# A nanobody against a PepSY domain-containing protein

The target, a PepSY domain-containing protein from Alphaproteobacteria: MRKSLAILFLFATLGATGLARADEDDCTVPMAQWQPREAVQRVAAEQGVTVRRIKIDDGCYQINGRDASGRKVEIKVNPQTLEVIDIEYDD

The starting nanobody: QVQLQESGGGLVQPGGSLRLSCAASGRTVSDSAVSWFRQAPGKEREFVAVANLLAGVYFYADSVQGRFTVSRDDAKNTVYLQMNSLKPEDTAVYYCAIRPLLGRNPGQEYWGQGTQVTVSS

Modelled complex:
């Protein structure tokens, strides 16, 4: 999915809803090309992460889980290539 | 040089069991992610299981969950795939692969030559 088009709130006074800003999604993969959730669970295991939940955020898969030391971790994964885009620790 | 040797394949009746071995040399399995894949004739290679042996995290494909178990013997530098309640659809060449986790990127993935498992009545 392409980023949403930027919308300048300055046009709100024209009586029509303007275009939304298009640059918020980190992944822009059409849903037909997404890998299944099982592949994402495999990625988590390879990263040493025990999965609590997999969700979709910013157009990407997001793994919520714990690392080997028990620390909460969030991993963002490209849904087509399965590349790890970002890893965040969240207490 | 990293080498992997699979063994333990064979012919078994439905409902039977086999244990596959993946013996590694040149790298320690305990610092690696070890995976099992299988490929049936005319099909794409299919993920079976992965074990991150450094972190102690395991994951299995839905099709084998509850029937297959990965285990390890660090002293022998060997990983096992215990396959229980085998079905004809489990017939395939089984491969192990190792990816060392310690050291720097890019991690090289190394593959064995495969071992044939045939489940037939």
């Amino acid at each position: 999915m392409r980023k949403s088009l930027a919308i300048l709130f300055l046009f709100a006074t024209l009586g029509a809803t303007g275009l939304a800003r298009a640059d918020e999604d980190d992944c822009t993969v059409p849903m037909a090309q997404w890998q299944p959730r099982e592949a994402v669970q495999r990625v988590a295991a390879e990263q040493g992460v025990t999965v609590r939940r997999i969700k979709i955020d910013d157009g990407c898969y997001q793994i919520n889980g714990r690392d080997a030391s028990g620390r909460k971790v969030e991993i963002k994964v490209n849904p087509q290539t399965l590349e790890v885009i970002d890893i965040e620790y969240d207490d | 040089q990293v080498q992997l040797q699979e063994s333990g394949g064979g012919l078994v009746q439905p409902g039977g069991s086999l244990r596959l071995s993946c013996a590694a040399s040149g790298r320690t399995v305990s610092d690696s992610a070890v995976s099992w894949f299988r490929q049936a004739p005319g099909k794409e290679r299919e993920f079976v299981a992965v074990a991150n042996l450094l972190a102690g995290v395991y994951f299995y494909a839905d099709s084998v969950q509850g029937r297959f178990t990965v285990s390890r013997d660090d002293a022998k530098n060997t990983v096992y795939l215990q396959m229980n309640s085998l079905k004809p659809e489990d017939t395939a060449v089984y491969y192990c692969a190792i990816r060392p986790l310690l050291g720097r990127n890019p991690g090289q993935e190394y593959w064995g030559q495969g071992t044939q498992v045939t489940v037939s009545s």

The site comprised a target helix bearing E38, Q41, R42, A45, E46 and Q47, the loop after it (G48, V49), and a neighboring loop and strand from T81 to D86. The nanobody initially met the helix and G48 mainly through CDR2, aided by framework residues F47 and D62. Numbering is sequential along each chain and follows no antibody scheme. All structures and binding effects here were computed, and none was measured.

## CDR2 and CDR3 along the target helix

The first design carried N52Q in CDR2, where asparagine hydrogen-bonded to the backbone of target E46 and lay against G48. Computed binding went down sharply. No reliable placement was found, perhaps because in these surroundings the longer amide could not replace the backbone bond.

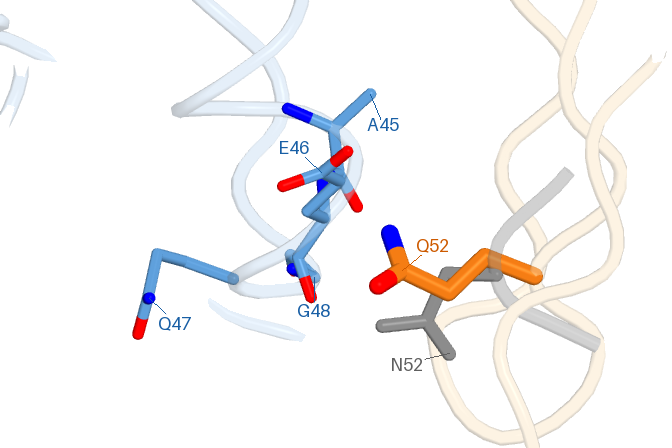
N52Q overlaid on the earlier pose near target E46 and G48, with the old side chain gray, the new one orange and target residues blue. Each close-up shows one of several predicted models, with close polar atoms joined by dashes; the text goes by what most predictions agree on, which may be fewer bonds.

V57E and R99L came together. V57 in CDR2 rested on target A45 and G48, while R99 in CDR3 only grazed target E46. The pair was disfavored by the calculation, and the binder's position became uncertain. Either a carboxylate on a nonpolar patch or the removal of positive charge near the glutamate could have been responsible.

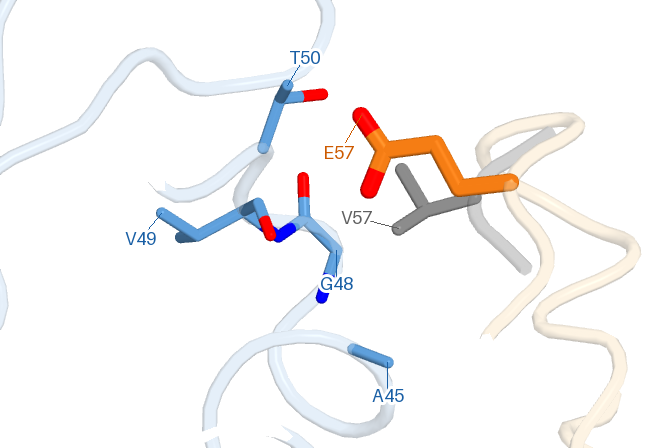
V57E overlaid on the earlier pose beside target A45, G48 and V49.

N105H and Q108Y replaced two CDR3 residues that had no consistent contact with the target. Computed binding went up, and this design became the running best. Y108 hydrogen-bonded to target E46, while H105 made no lasting contact. Binder R104 now met target V84 and hydrogen-bonded to the I85 backbone, and binder D62 lost both its backbone bond and its like-charge approach to target E38. Broader CDR3 engagement probably helped, though the substitutions were not separated.

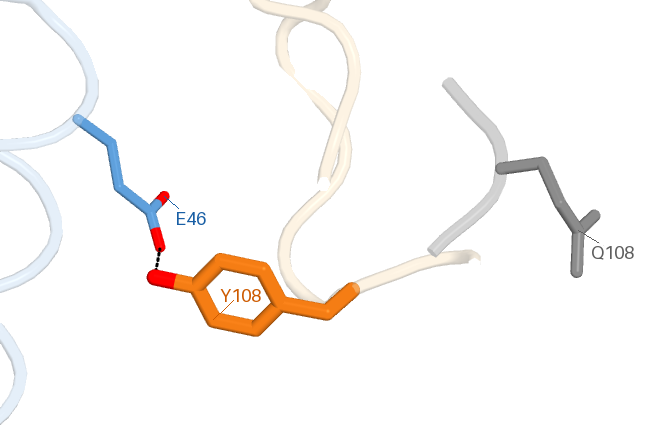
Q108Y beside target E46, with the old binder overlaid on the new pose.

## The CDR2 face and nearby CDR3 positions

V57W enlarged the valine, which in the running best covered target A45, G48 and V49. The predicted loss was large. The model could not settle on a binding mode, suggesting too little room for an indole so near the target backbone.

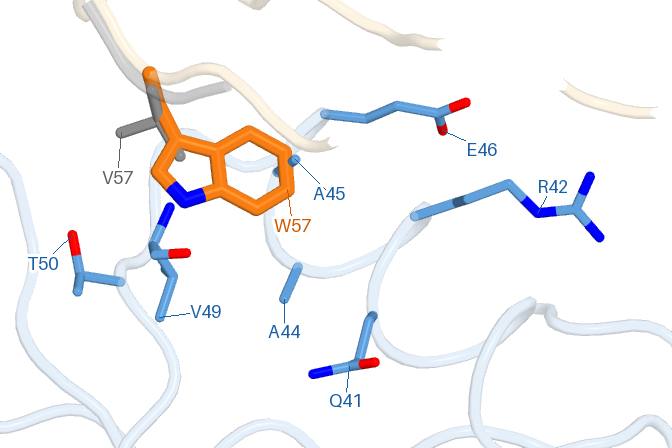
V57W overlaid on the earlier pose near target A45 and V49.

The next design combined A55N, at a CDR2 alanine lying on target G48, with P106I, at a CDR3 proline brushing target L82 and E83. It was a poorer predicted binder. With no dependable structure, crowding at the glycine and a loosened CDR3 both remained possible causes.

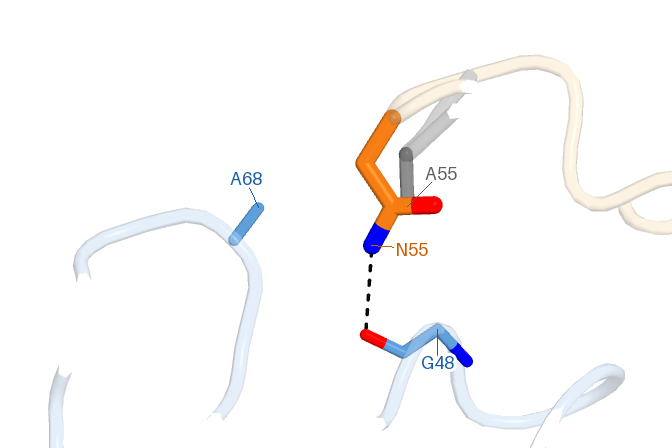
A55N with target G48 and A68.

V57N put an amide in place of the valine over target A45, G48 and V49. It was predicted to destabilize the complex severely, and no convincing arrangement emerged. Asparagine is close to valine in size, so the patch appeared to need nonpolar character as well as fit.

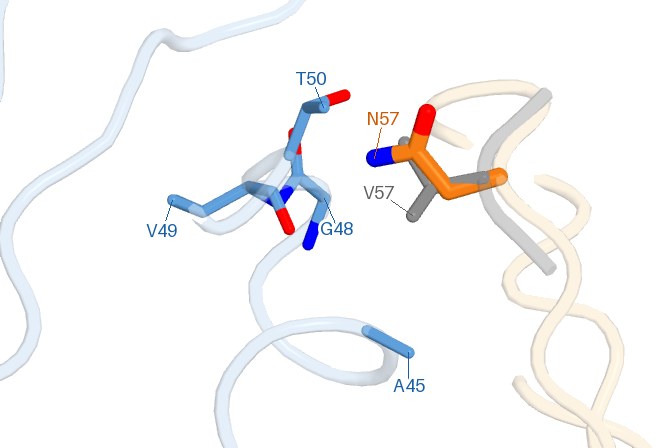
V57N overlaid on the earlier pose beside target A45, G48 and V49.

F59W was paired with G103K. The CDR2 phenylalanine lay across target E38, Q41 and R42, and the CDR3 glycine lightly touched target Q47. The calculation strongly disfavored this design and left its docking unresolved. The larger ring may have fitted the helix badly, or lysine may have strained a turn that needed glycine.

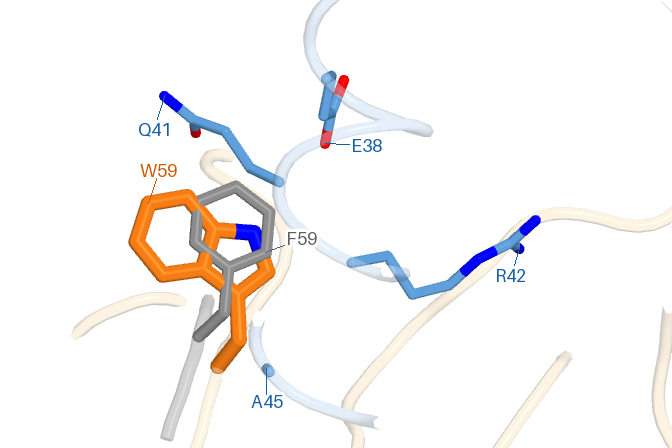
F59W with target E38, Q41 and R42.

F59Q alone removed the ring from target E38, Q41 and R42. Computed binding fell steeply, and the complex could not be modelled reliably. Although those target residues are polar, their side-chain carbons offer a surface that a flat ring probably covered better than a flexible amide.

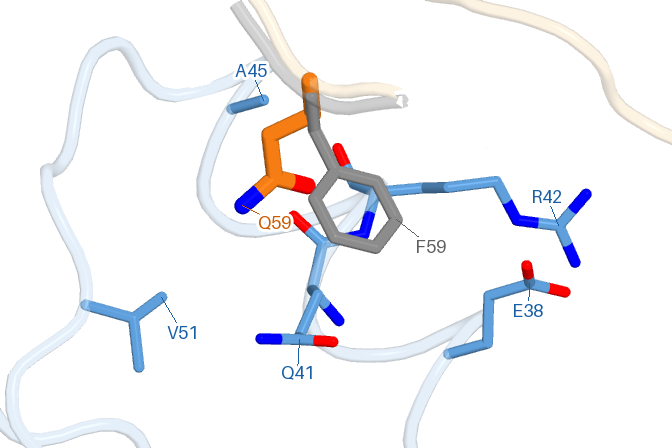
F59Q overlaid on the earlier pose near target E38, Q41 and R42.

N52Q was tried on the running best together with P106R. N52 bonded to the target E46 backbone and touched E46 and G48, while P106 skimmed target L82 and E83. The result was a large predicted loss with no trustworthy placement. Giving up the backbone bond, the proline's rigidity or both might have caused it.

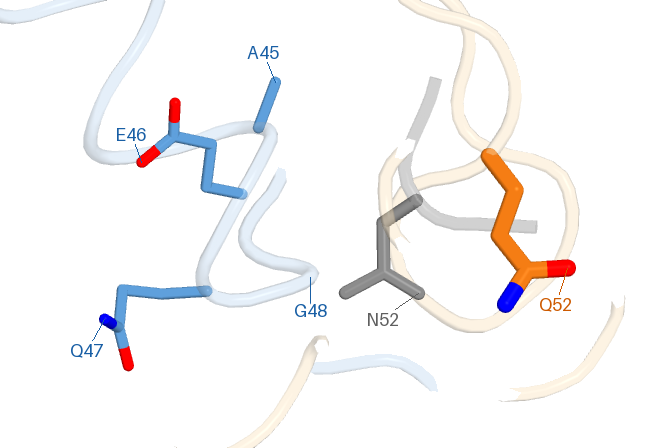
N52Q overlaid on the earlier pose beside target E46 and G48.

## CDR3 and its surroundings at the helix

R99K changed a CDR3 arginine that by now formed a salt bridge with target E46. Computed binding rose greatly, making this the running best. Lysine kept the salt bridge, and binder N52 stopped leaning on E46. These contacts did not explain so large a change, although the smaller ammonium group may have fitted more easily around the glutamate.

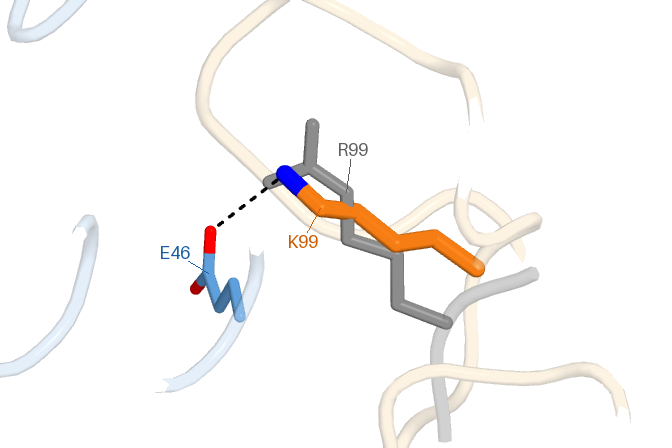
R99K with target E46.

F59I and H105F replaced the ring on target E38, Q41 and R42 and a histidine just reaching target E83. This was a much poorer predicted binder, with an ill-defined interface. A branched side chain may not have matched the ring's coverage, but H105F could also have contributed.

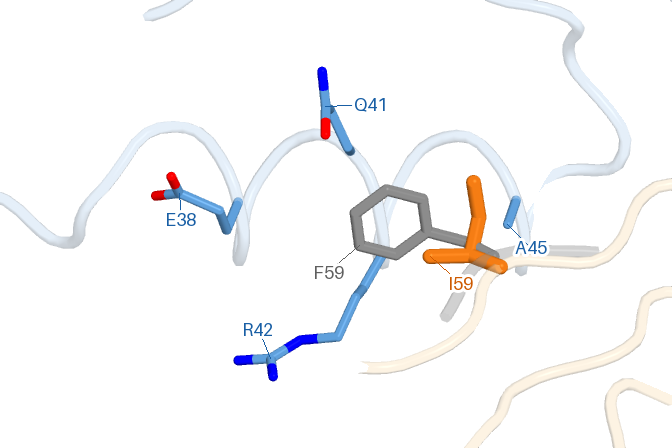
F59I with target E38, Q41 and R42.

H105K and P106Y altered neighbors in CDR3, where the histidine was marginally in contact with target E83 and the proline rested on target L82. Computed binding went down. K105 found no regular partner, whereas Y106 hydrogen-bonded to target R42 and lay against V43 and L82. The added contacts did not account for the outcome; losing proline's restraint on the loop may have outweighed them.

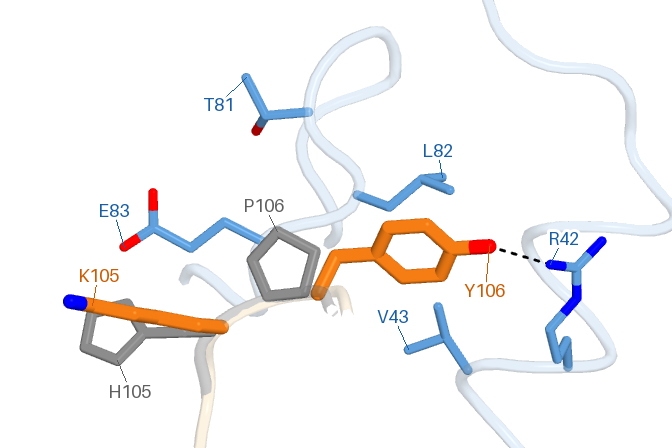
P106Y and H105K with target R42, V43, L82 and E83.

L102F changed a CDR3 leucine that had no persistent target contact. Predicted binding was essentially unchanged, and the substitution was not kept. The ring only brushed target Q47, probably burying too little surface to matter.

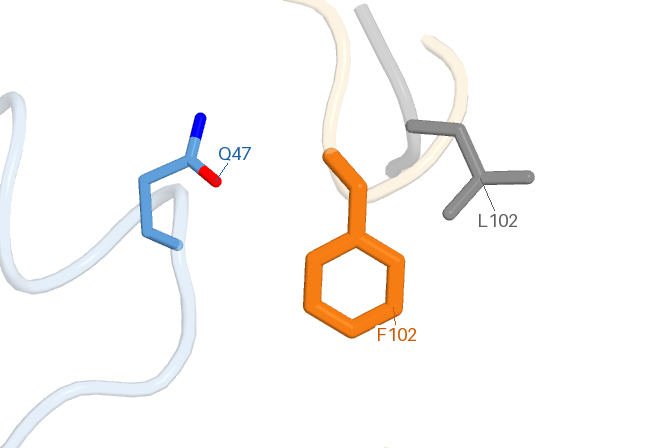
L102F near target Q47.

Y108S shortened the tyrosine that both hydrogen-bonded to and rested against target E46. The calculation heavily disfavored it. Serine made no stable contact, and other interactions disappeared too: binder A33 left target E46, and the backbones of binder G103 and R104 lost their hydrogen bonds to target Q47 and V84, respectively. The tyrosine seemed to help position the whole loop.

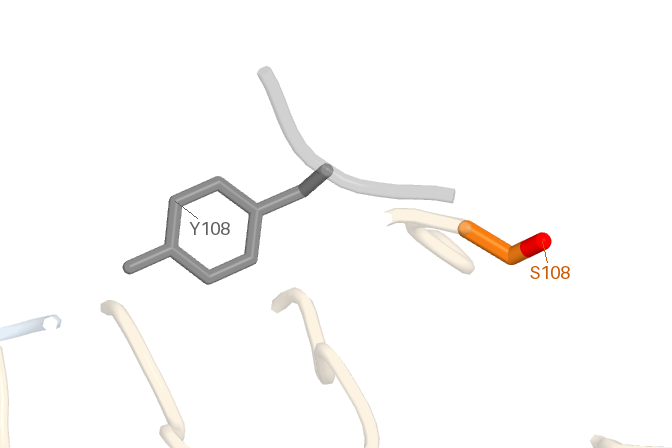
Y108S, with the old binder overlaid on the new pose and no target residue near enough to draw.

Y108F removed only the hydroxyl from that tyrosine at target E46. It gave a predicted loss, smaller than with serine. Phenylalanine also failed to maintain contact with the target. Together, the two designs suggested that the hydroxyl secured the glutamate while the ring added some support of its own.

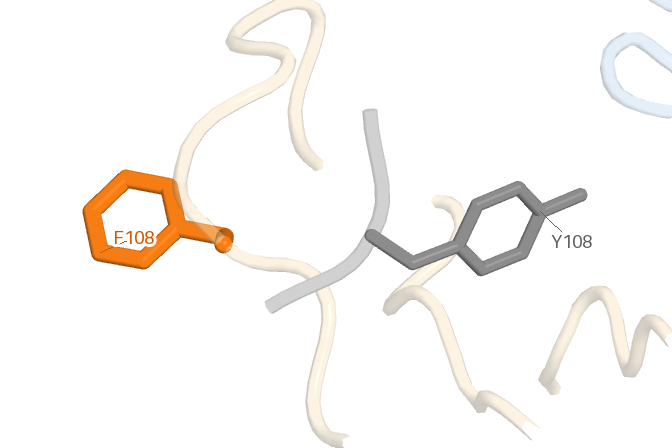
Y108F, with the old binder overlaid on the new pose and no target residue within drawing range.

## The three loops around the helix end

A33V in CDR1 was combined with N52Q. A33 sat against target E46, while N52 bonded to the E46 backbone and touched G48. The pair was predicted to stabilize the complex and became the running best. V33 stayed on E46, Q52 lay against E46 and G48 without the backbone bond, and binder Y108 kept its hydrogen bond but no longer rested on E46. Glutamine had been disfavored in earlier designs, so its effect apparently depended on its neighbors, perhaps V33 or K99. The contribution of valine alone was not tested.

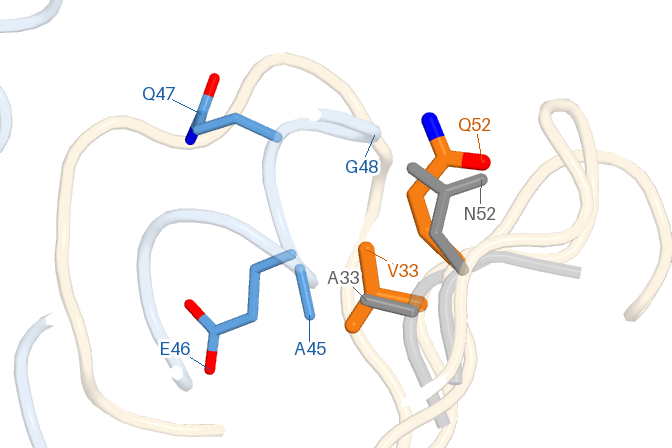
N52Q and A33V with target E46, Q47 and G48.

Q52N and V57G changed the glutamine on target E46 and G48 and the valine on target A45 and G48. Computed binding dropped markedly. N52 regained its bond to the E46 backbone, but G57 scarcely reached A45, and binder G103 lost its backbone bond to target Q47. Uncovering the nonpolar patch would fit the other results at position 57, though the reversion may have shared the cost.

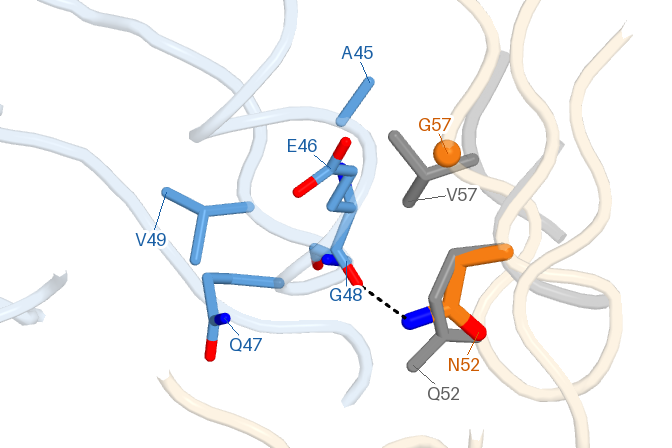
Q52N and V57G with target A45, E46 and G48.

G107N added a side chain at a CDR3 position that did not regularly touch the target. The calculation showed no appreciable change, and the running best stood. Asparagine likewise stayed clear of the interface, which probably explained the neutral result.

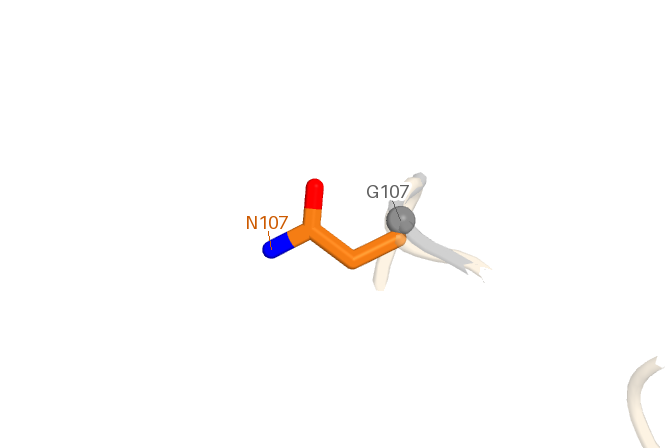
G107N, with no target residue close enough to be drawn.

## The complex and the target's preferences

The best design overall carried A33V, N52Q, R99K, N105H and Q108Y. It was a far better predicted binder than the starting nanobody, and its interface was modelled with confidence.

Its sequence: QVQLQESGGGLVQPGGSLRLSCAASGRTVSDSVVSWFRQAPGKEREFVAVAQLLAGVYFYADSVQGRFTVSRDDAKNTVYLQMNSLKPEDTAVYYCAIKPLLGRHPGYEYWGQGTQVTVSS

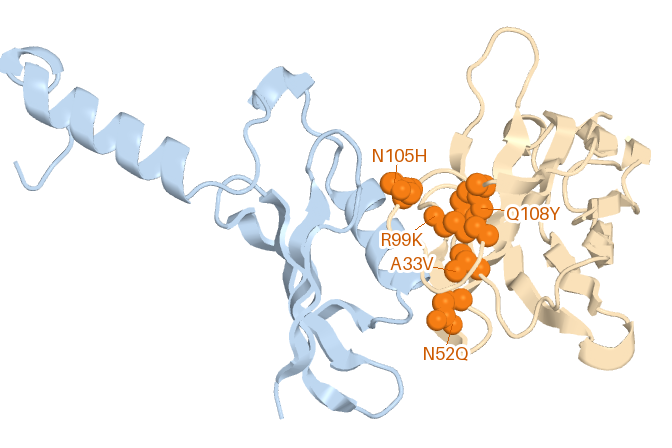
The whole final complex, with the target pale blue, the binder pale orange and side chains that differ from the start as orange spheres.

The predictions favored a binder that surrounded target E46: lysine at 99 for a salt bridge, tyrosine at 108 for a hydrogen bond, and V33 with Q52 for close contact. Glutamine at 52 was favored only in that company. Along the helix they favored a compact nonpolar valine at 57 over target A45 and G48, and phenylalanine at 59 across target E38, Q41 and R42, with binder A55 and F47 flanking them.

CDR3 extended the modelled interface through G103 at target Q47, R104 at V84 and I85, H105 hydrogen-bonded to E83, and P106 on L82 and E83. Binder positions 102 and 107 each tolerated the substitution tried.

The calculations argued against bulky or polar residues at binder position 57, losing the ring at 59, and removing the hydroxyl at 108. Designs that replaced A55, G103 or P106, or put glycine at 57, were also disfavored, though each carried a second substitution.